Substitutions in an antibody Fv modelled against an HMA domain-containing protein

The target is an HMA domain-containing protein from the Terrabacteria group: MMKKMIIQLGTLTCPSCMQKIENAVSQQKGVENVKVLFNASKVKADFQAEQTSPEVLQKVIEDLGYEVETVKVKELS

The starting Fv, with VH and VL each numbered sequentially: VH: EVQLQQSGAELVKPGASVKLSCTASGFTVSEVRMHWVKQRPEQGLEWIGRIQALYGTVKYDPKFQGKATITADTSSNAAYLQLSSLTSEDTAVYFCARGFTRLDYWGQGTLVTVSS VL: DIVLTQSPASLAVSLGQRATISCRASESLIKSGVNLLHWYQQKPGQPPKLLIYRASNLQSGIPTRFSGSGSRTDFTLTINPVEADDVATYYCQQSLRLPWAFGGGTKLEIK

Modelled complex:
Amino acid sequence: MMKKMIIQLGTLTCPSCMQKIENAVSQQKGVENVKVLFNASKVKADFQAEQTSPEVLQKVIEDLGYEVETVKVKELS
Amino acid sequence: EVQLQQSGAELVKPGASVKLSCTASGFTVSEVRMHWVKQRPEQGLEWIGRIQALYGTVKYDPKFQGKATITADTSSNAAYLQLSSLTSEDTAVYFCARGFTRLDYWGQGTLVTVSS
Amino acid sequence: DIVLTQSPASLAVSLGQRATISCRASESLIKSGVNLLHWYQQKPGQPPKLLIYRASNLQSGIPTRFSGSGSRTDFTLTINPVEADDVATYYCQQSLRLPWAFGGGTKLEIK
Repeated sequence: MMKKMIIQLGTLTCPSCMQKIENAVSQQKGVENVKVLFNASKVKADFQAEQTSPEVLQKVIEDLGYEVETVKVKELS
Repeated sequence: EVQLQQSGAELVKPGASVKLSCTASGFTVSEVRMHWVKQRPEQGLEWIGRIQALYGTVKYDPKFQGKATITADTSSNAAYLQLSSLTSEDTAVYFCARGFTRLDYWGQGTLVTVSS
Repeated sequence: DIVLTQSPASLAVSLGQRATISCRASESLIKSGVNLLHWYQQKPGQPPKLLIYRASNLQSGIPTRFSGSGSRTDFTLTINPVEADDVATYYCQQSLRLPWAFGGGTKLEIK
């Protein structure tokens, strides 16, 4: 079952942060369509609920040192 | 806009339990982590624990393990703190607050007085 | 557990002067180049209010006379100039590891 995760981050100040976040999140199993919106400081990703979870994906971002402000999950379809 | 409204003051006897509520408006409690902080009279702030309702996960300061139970109810958009086996050391103001790494909005606090 | 030590415990400052409050951590608060140290103001009978996050970032709605500096283990909150509305107790808080810790507080008074 595909779901969409939307994470609001604290303000991103470097463009290379986008690449780091995108690479780390995209490497997780069951994840696709990763988008990092630099000016909005948001991360969006689609994921297969059977293969991963929003908690795992949030931890990936936090372990890179980026602050999470809100997390939303919604179903696709 | 963003508000955290806490339940009213409690006067309770030693050995009893009490359950405090913190109702959110302007956001959904499942979108954030909700925290509880204790402040004894004329003393500093102590972090009790937090809940992330989206995942159903709760973390506590070990000093409050067994004393405090933190829950949330997304249908009422509220977080709760239950304190058990109350003693005079539990007399304090209890704050709820929201945030992941910093506490950007706080409730008004609930005074719990433990007296015989 | 991380211990935060604030100094002084209290200070009295004349209106229009500078107040400086120190917070020292028992270990470095840096994670991935970011200092996870925050400052709060608490007036009597009120909840704490976030002033400064990540050592030096001013929270929305907070006057620019509040500023934060420092890194790793040594952090400073500066109020310049001090106004009557600033009478409060100030706390630092670390968010690097659980359990979160607050400093013991610094009470600011007007001379």

All structures here are computed, and every statement about binding is a prediction drawn from the modelled interface rather than a measurement.

The first variant combines VH Y55F with VL Y53R. VH Tyr55, in CDR-H2, rests against target Pro54 and Glu55 and hydrogen-bonds to Gln58 and the Pro54 backbone; the framework residue VL Tyr53 has no steady contact. The modelled interaction gets stronger, and both substitutions are carried forward. Phe55 trades the hydrogen bonds for packing against all three helix residues, while Arg53 forms a salt bridge with target Glu67, which loses its hydrogen bond to VH Thr101. The added charge pair plausibly helps, although either substitution could be responsible.

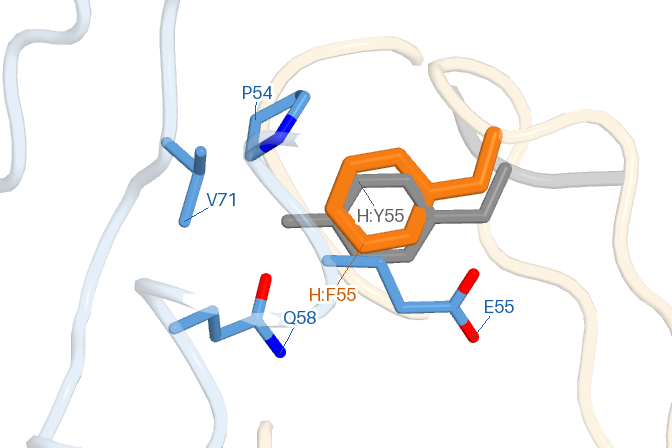
VH Y55F beside target Pro54, Glu55, Gln58 and Val71, with the old side chain gray, the new one orange and target residues blue. The close-ups each come from a single predicted structure, whose polar contacts are dashed; the text counts only contacts that most of the models share.

Next come VH F55H, at the ring covering the target helix, and VL S32P, at a CDR-L1 serine that touches target Leu64 and hydrogen-bonds to the Asp63 backbone. The calculation strongly disfavors the pair. His55 hydrogen-bonds to Gln58 but leaves Pro54, and Pro32, lacking both a hydroxyl and an amide hydrogen, only grazes Leu64. Both losses may contribute.

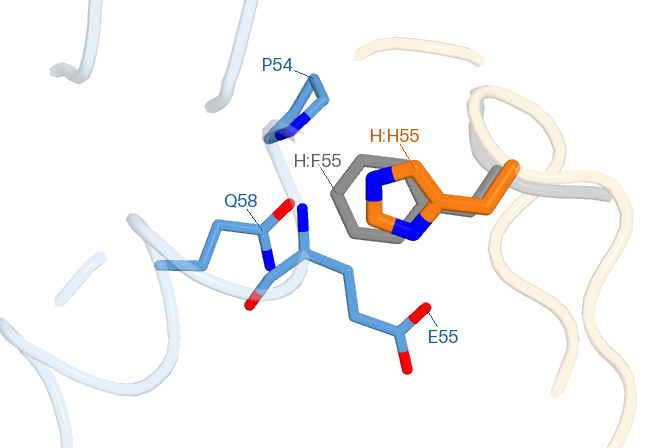
VH F55H with target Pro54, Glu55 and Gln58.

In CDR-H3, VH T101S changes a residue now without steady contact, and VH R102K changes one that lies against target Glu67 in a salt bridge. This variant is expected to be a stronger binder and becomes the best design so far. Ser101 remains unengaged and Lys102 keeps the salt bridge, while VH Leu54 reaches target Lys72 and VL Arg54 hydrogen-bonds to the Gly65 backbone. The smaller side chains may let neighboring loops settle closer.

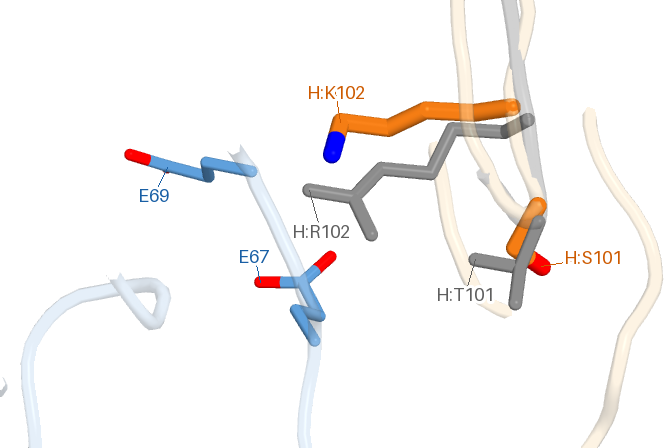
VH R102K and T101S with target Glu67 and Glu69.

VH L54M, VL V34I and VL R54Y are tried together. Leu54 lies along target strand residues Val71, Lys72 and Val73, Val34 skims Gly65, and Arg54 engages Glu67 and the Gly65 backbone. The modelled interaction gets much weaker. Met54 keeps the strand contacts and Ile34 reaches target Tyr66, but Tyr54 offers Glu67 a hydrogen bond in place of a salt bridge, and the VL Arg53 bridge also disappears. Lost charge pairing is the likeliest cause.

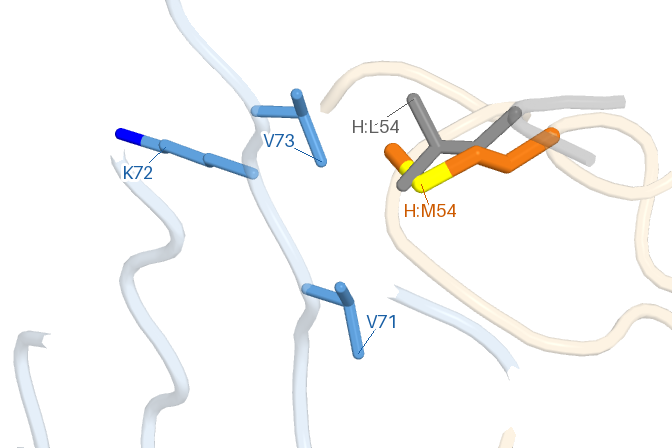
VH L54M with target Val71, Lys72 and Val73.

Two CDR-H1 substitutions follow, VH S30D and E31T. Ser30 only brushes target Val71, whereas Glu31 touches Thr70 and Lys72 and makes a backbone-to-backbone hydrogen bond with Val71. Predicted binding is essentially unchanged, and neither is kept. Asp30 and Thr31 reproduce the old contacts, suggesting that the main chain matters more than the charge at VH 31.

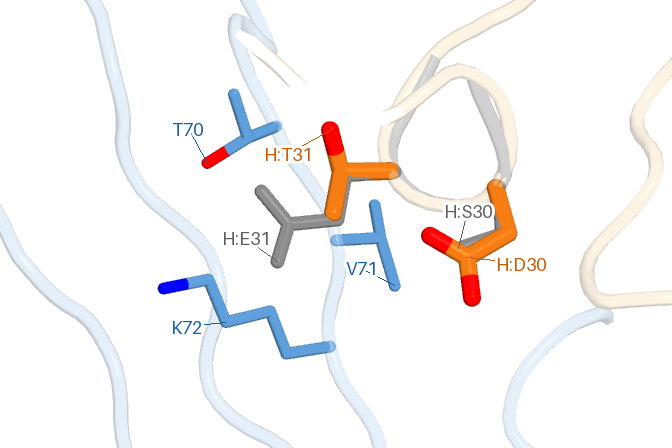
VH E31T and S30D with target Thr70, Val71 and Lys72.

Another variant pairs VH F55L with VL S32Q. Phe55 spans target Pro54, Glu55 and Gln58, and Ser32 meets Asp63 and Leu64. A much weaker binder is expected. Gln32 preserves the backbone hydrogen bond and adds packing against Asp63, but Leu55 no longer reaches Gln58, and VL Arg54 loses its bond to target Gly65. Leucine may cover the helix less well than a flat ring.

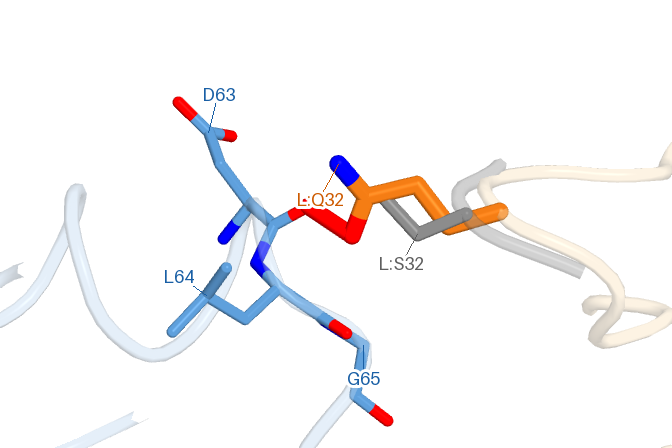
VL S32Q with target Asp63, Leu64 and Gly65.

VH F55Y and VL R53Y restore the starting residues at the helix contact and at a salt bridge to target Glu67, alongside VH T57S, where threonine lightly touches target Glu55. The combination is heavily disfavored by the calculation. Ser57 stays marginal and Tyr55 hydrogen-bonds to Gln58 and the helix backbone, but Tyr53 scarcely meets Glu67. The hydrogen bonds, which must compete with water, apparently do not compensate for the missing charge pair.

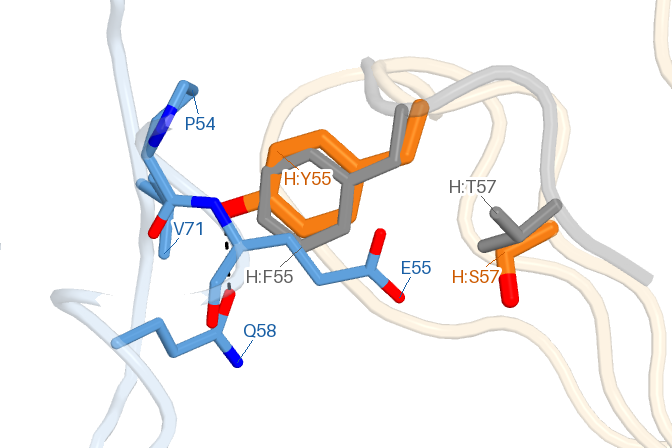
VH F55Y and T57S with target Pro54, Glu55, Gln58 and Val71.

VH E31T, at the contact with target Thr70, Val71 and Lys72, is now joined by VH V58T and VL L96H, both at residues without steady contact. The modelled interaction stays about level, and the best design so far stands. Thr31 again keeps the strand contacts, and the other two remain unengaged, which probably explains the indifference.

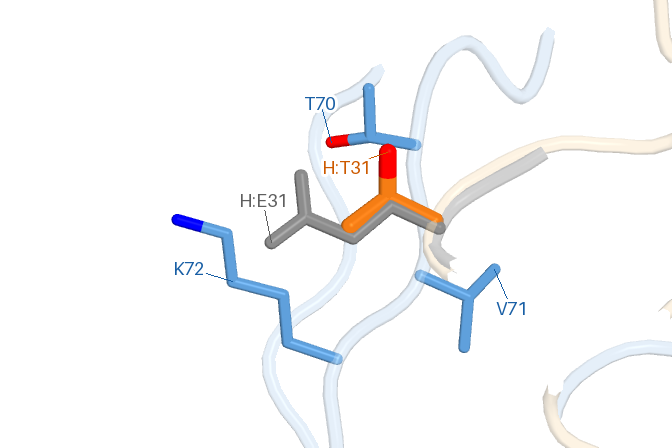
VH E31T with target Thr70, Val71 and Lys72.

The next substitutions are VH F100D and VL R54P. Phe100, in CDR-H3, lies between target Gln58 on the helix and the stretch from Val68 to Val71, while Arg54 holds Glu67 and Gly65. The calculation ranks this variant far lower and cannot place it reliably on the target, so no new contacts can be assigned. Putting an acid near an already acidic surface while removing a positive charge would plausibly undermine both sites.

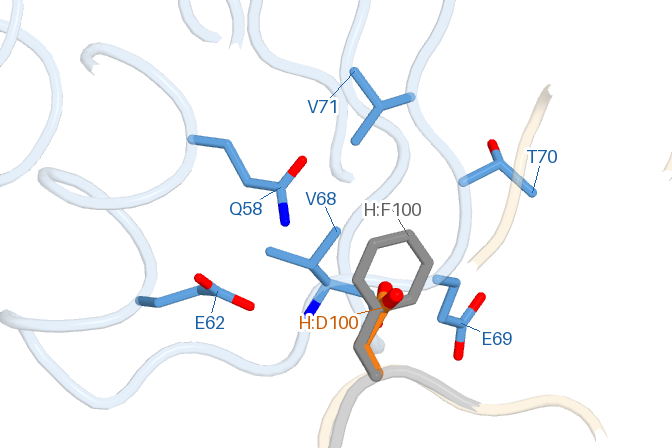
VH F100D, laid onto the earlier design's pose, with target Gln58, Glu62, Val68, Glu69, Thr70 and Val71.

VH F100S alters the same broad contact, together with VL S32N beside target Asp63 and Leu64. Predicted binding falls sharply. Asn32 retains the serine's contacts, but Ser100 makes only a hydrogen bond to the target Val68 backbone, and VL Arg53 loses its salt bridge. A small polar residue probably leaves the space between helix and strand unfilled.

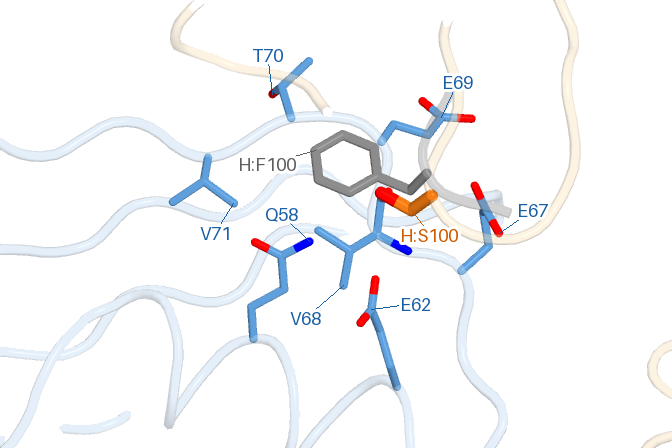
VH F100S with target Gln58, Glu62, Glu67, Val68, Glu69, Thr70 and Val71.

VH L54Y, VH F55I and VL R54Y together change the residues facing the target's strand, helix and Glu67, respectively. The variant is expected to be a far weaker binder, and its position on the target is uncertain. Disturbing three contact sites at once may be too much, but their effects cannot be separated.

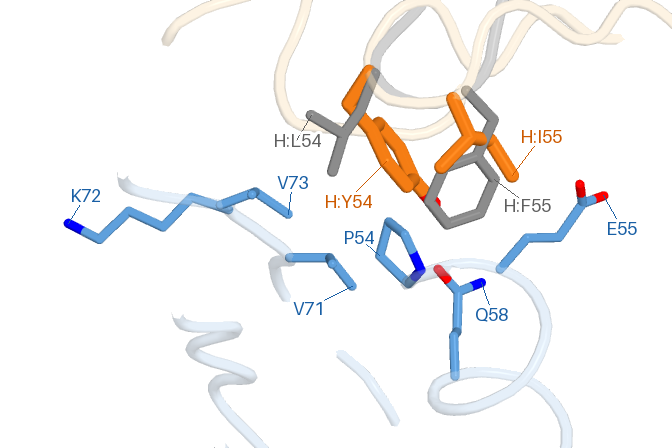
VH L54Y and F55I, laid onto the earlier design's pose, with target Pro54, Glu55, Gln58, Val71, Lys72 and Val73.

VH S30D, at the glancing contact with target Val71, is next combined with VH F100L, at the ring between helix and strand. Here the modelled interaction becomes much weaker. Leu100 touches Val68, Glu69 and Thr70 but misses Gln58 and Val71, and the VH Lys102 salt bridge shifts from target Glu67 to Glu69. Because S30D was tolerated earlier, the leucine is the likelier cause, implying that hydrophobicity without the ring's reach is insufficient.

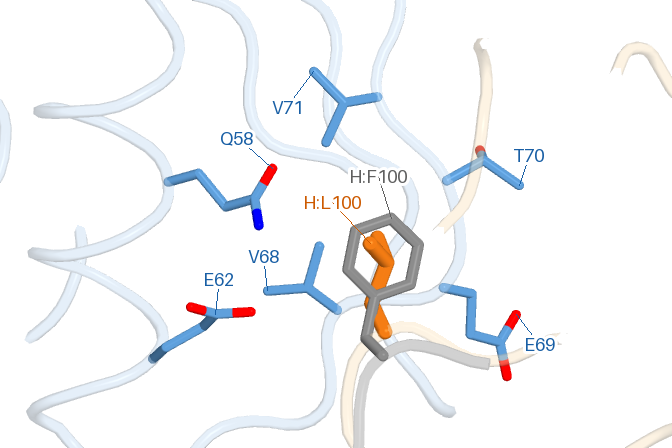
VH F100L with target Gln58, Glu62, Val68, Glu69, Thr70 and Val71.

A further variant combines VH E31T, beside target Thr70, Val71 and Lys72, with VH G56D and D104S, neither at a steady contact. The calculation favors it, and all three enter the best design so far. Thr31 keeps only the backbone hydrogen bond, Asp56 and Ser104 stay off the target, and VH Lys102 now bridges to both target Glu67 and Glu69, although some packing is lost elsewhere. Removing Asp104 may free the lysine, but no variant isolates that substitution.

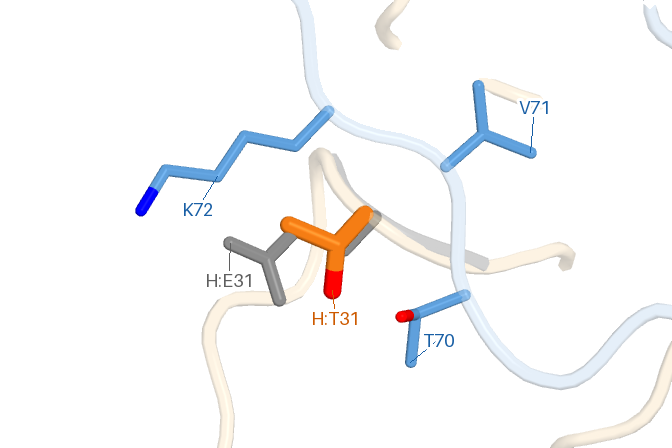
VH E31T with target Thr70, Val71 and Lys72.

On this background, VH F55L replaces the ring on the target helix, and VL R53K replaces an arginine that lies against Glu67 in a salt bridge. The prediction is for a much weaker binder. Lys53 keeps the bridge without the packing, and Leu55 again misses Gln58. Both leucine variants thus point toward phenylalanine at VH 55, though each carries a second substitution.

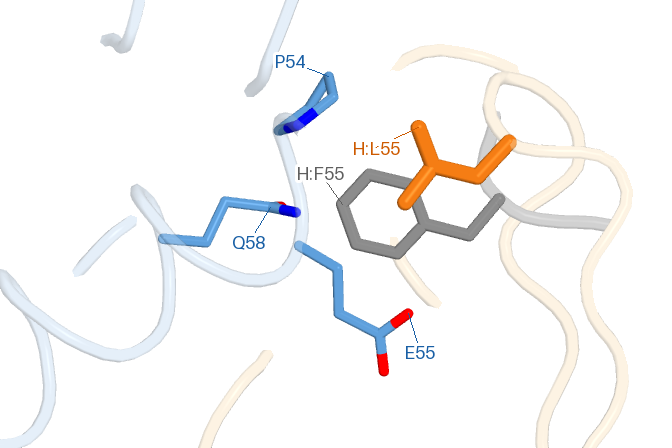
VH F55L with target Pro54, Glu55 and Gln58.

VH L54Y, at a leucine now touching target Val71 and Val73, is paired with VL R53H at the Glu67 contact. The modelled interaction weakens greatly. Tyr54 adds contact with Lys72 and a hydrogen bond to the Val73 backbone, but the shorter, mostly neutral His53 hardly reaches Glu67, and VH Lys102 loses Glu69. The broken salt bridges probably outweigh any gain along the strand.

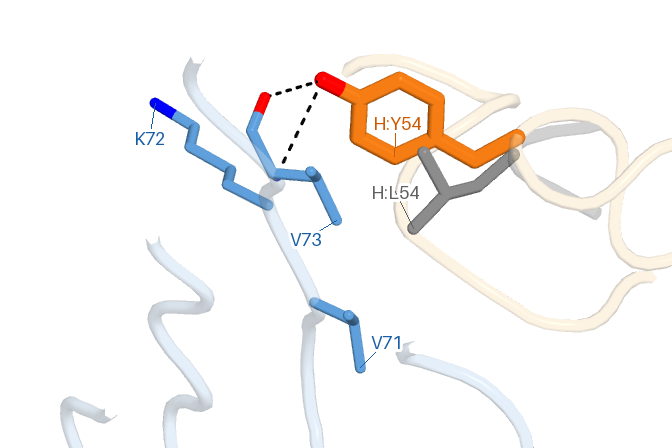
VH L54Y with target Val71, Lys72 and Val73.

VH T31N changes the residue bonded to the target Val71 backbone, and VL R54H changes the arginine engaging Glu67 and Gly65. This variant is disfavored by the calculation. Asn31 keeps the backbone bond and adds packing against Val71, while His54 hydrogen-bonds to Glu67 but gives up the salt bridge and the Gly65 bond. As with tyrosine, a neutral partner seems a poorer match for the glutamate.

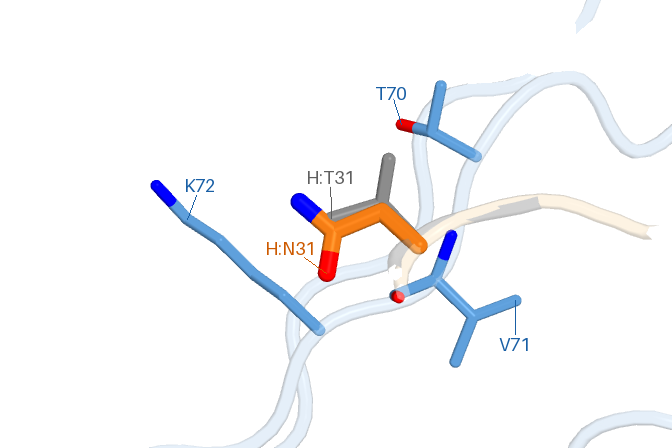
VH T31N with target Thr70, Val71 and Lys72.

VH L54R, F55Q and F100W alter the hydrophobic residues lying on the target's strand, on its helix and between the two. A far weaker binder is expected, with no dependable binding geometry. Polar replacements probably sacrifice packing and tryptophan may be too bulky, but none can be singled out.

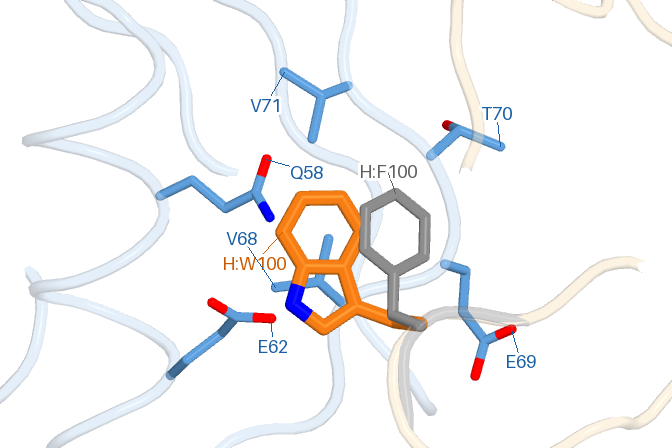
VH F100W, laid onto the earlier design's pose, with target Gln58, Glu62, Val68, Glu69, Thr70 and Val71.

The best design overall carries VH E31T, Y55F, G56D, T101S, R102K and D104S with VL Y53R. Its interface is confidently modelled, and it is predicted to bind much more strongly than the starting Fv: VH: EVQLQQSGAELVKPGASVKLSCTASGFTVSTVRMHWVKQRPEQGLEWIGRIQALFDTVKYDPKFQGKATITADTSSNAAYLQLSSLTSEDTAVYFCARGFSKLSYWGQGTLVTVSS VL: DIVLTQSPASLAVSLGQRATISCRASESLIKSGVNLLHWYQQKPGQPPKLLIRRASNLQSGIPTRFSGSGSRTDFTLTINPVEADDVATYYCQQSLRLPWAFGGGTKLEIK

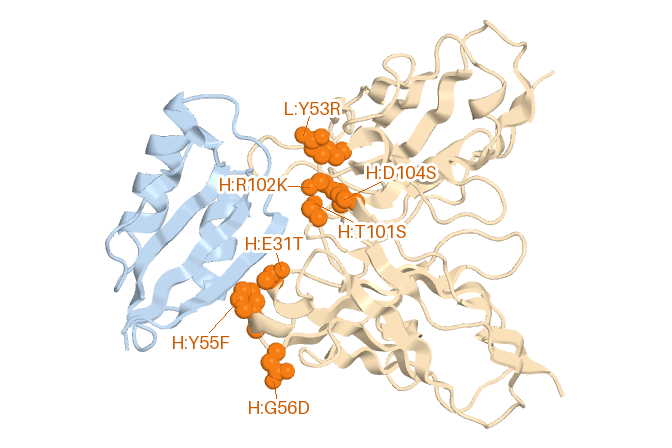
The final complex, with the target pale blue, the binder pale orange and side chains that differ from the start shown as orange spheres.

The predictions favor hydrophobic coverage of the target's helix and strand, combined with positive charge around its Glu67. Phenylalanine suits VH 100, spanning target Gln58 and Val68 to Val71, and VH 55, covering Pro54, Glu55 and Gln58. Leucine at VH 54 lies against target Val71 and Val73. Arginines at VL 53 and 54 and lysine at VH 102 converge on Glu67, with the lysine also reaching Glu69.

VH 31 bonds to target Val71 through its backbone and accepts glutamate or threonine. VH Arg33 and Gln52, which engage target Glu62 and Gln58, and VL Lys31, which pairs with target Asp63, remain untested. Although substitutions always come in combination, the calculations argue against replacing either phenylalanine with a smaller or more polar residue, neutralizing either VL arginine, or trading a salt bridge for extra hydrogen bonds.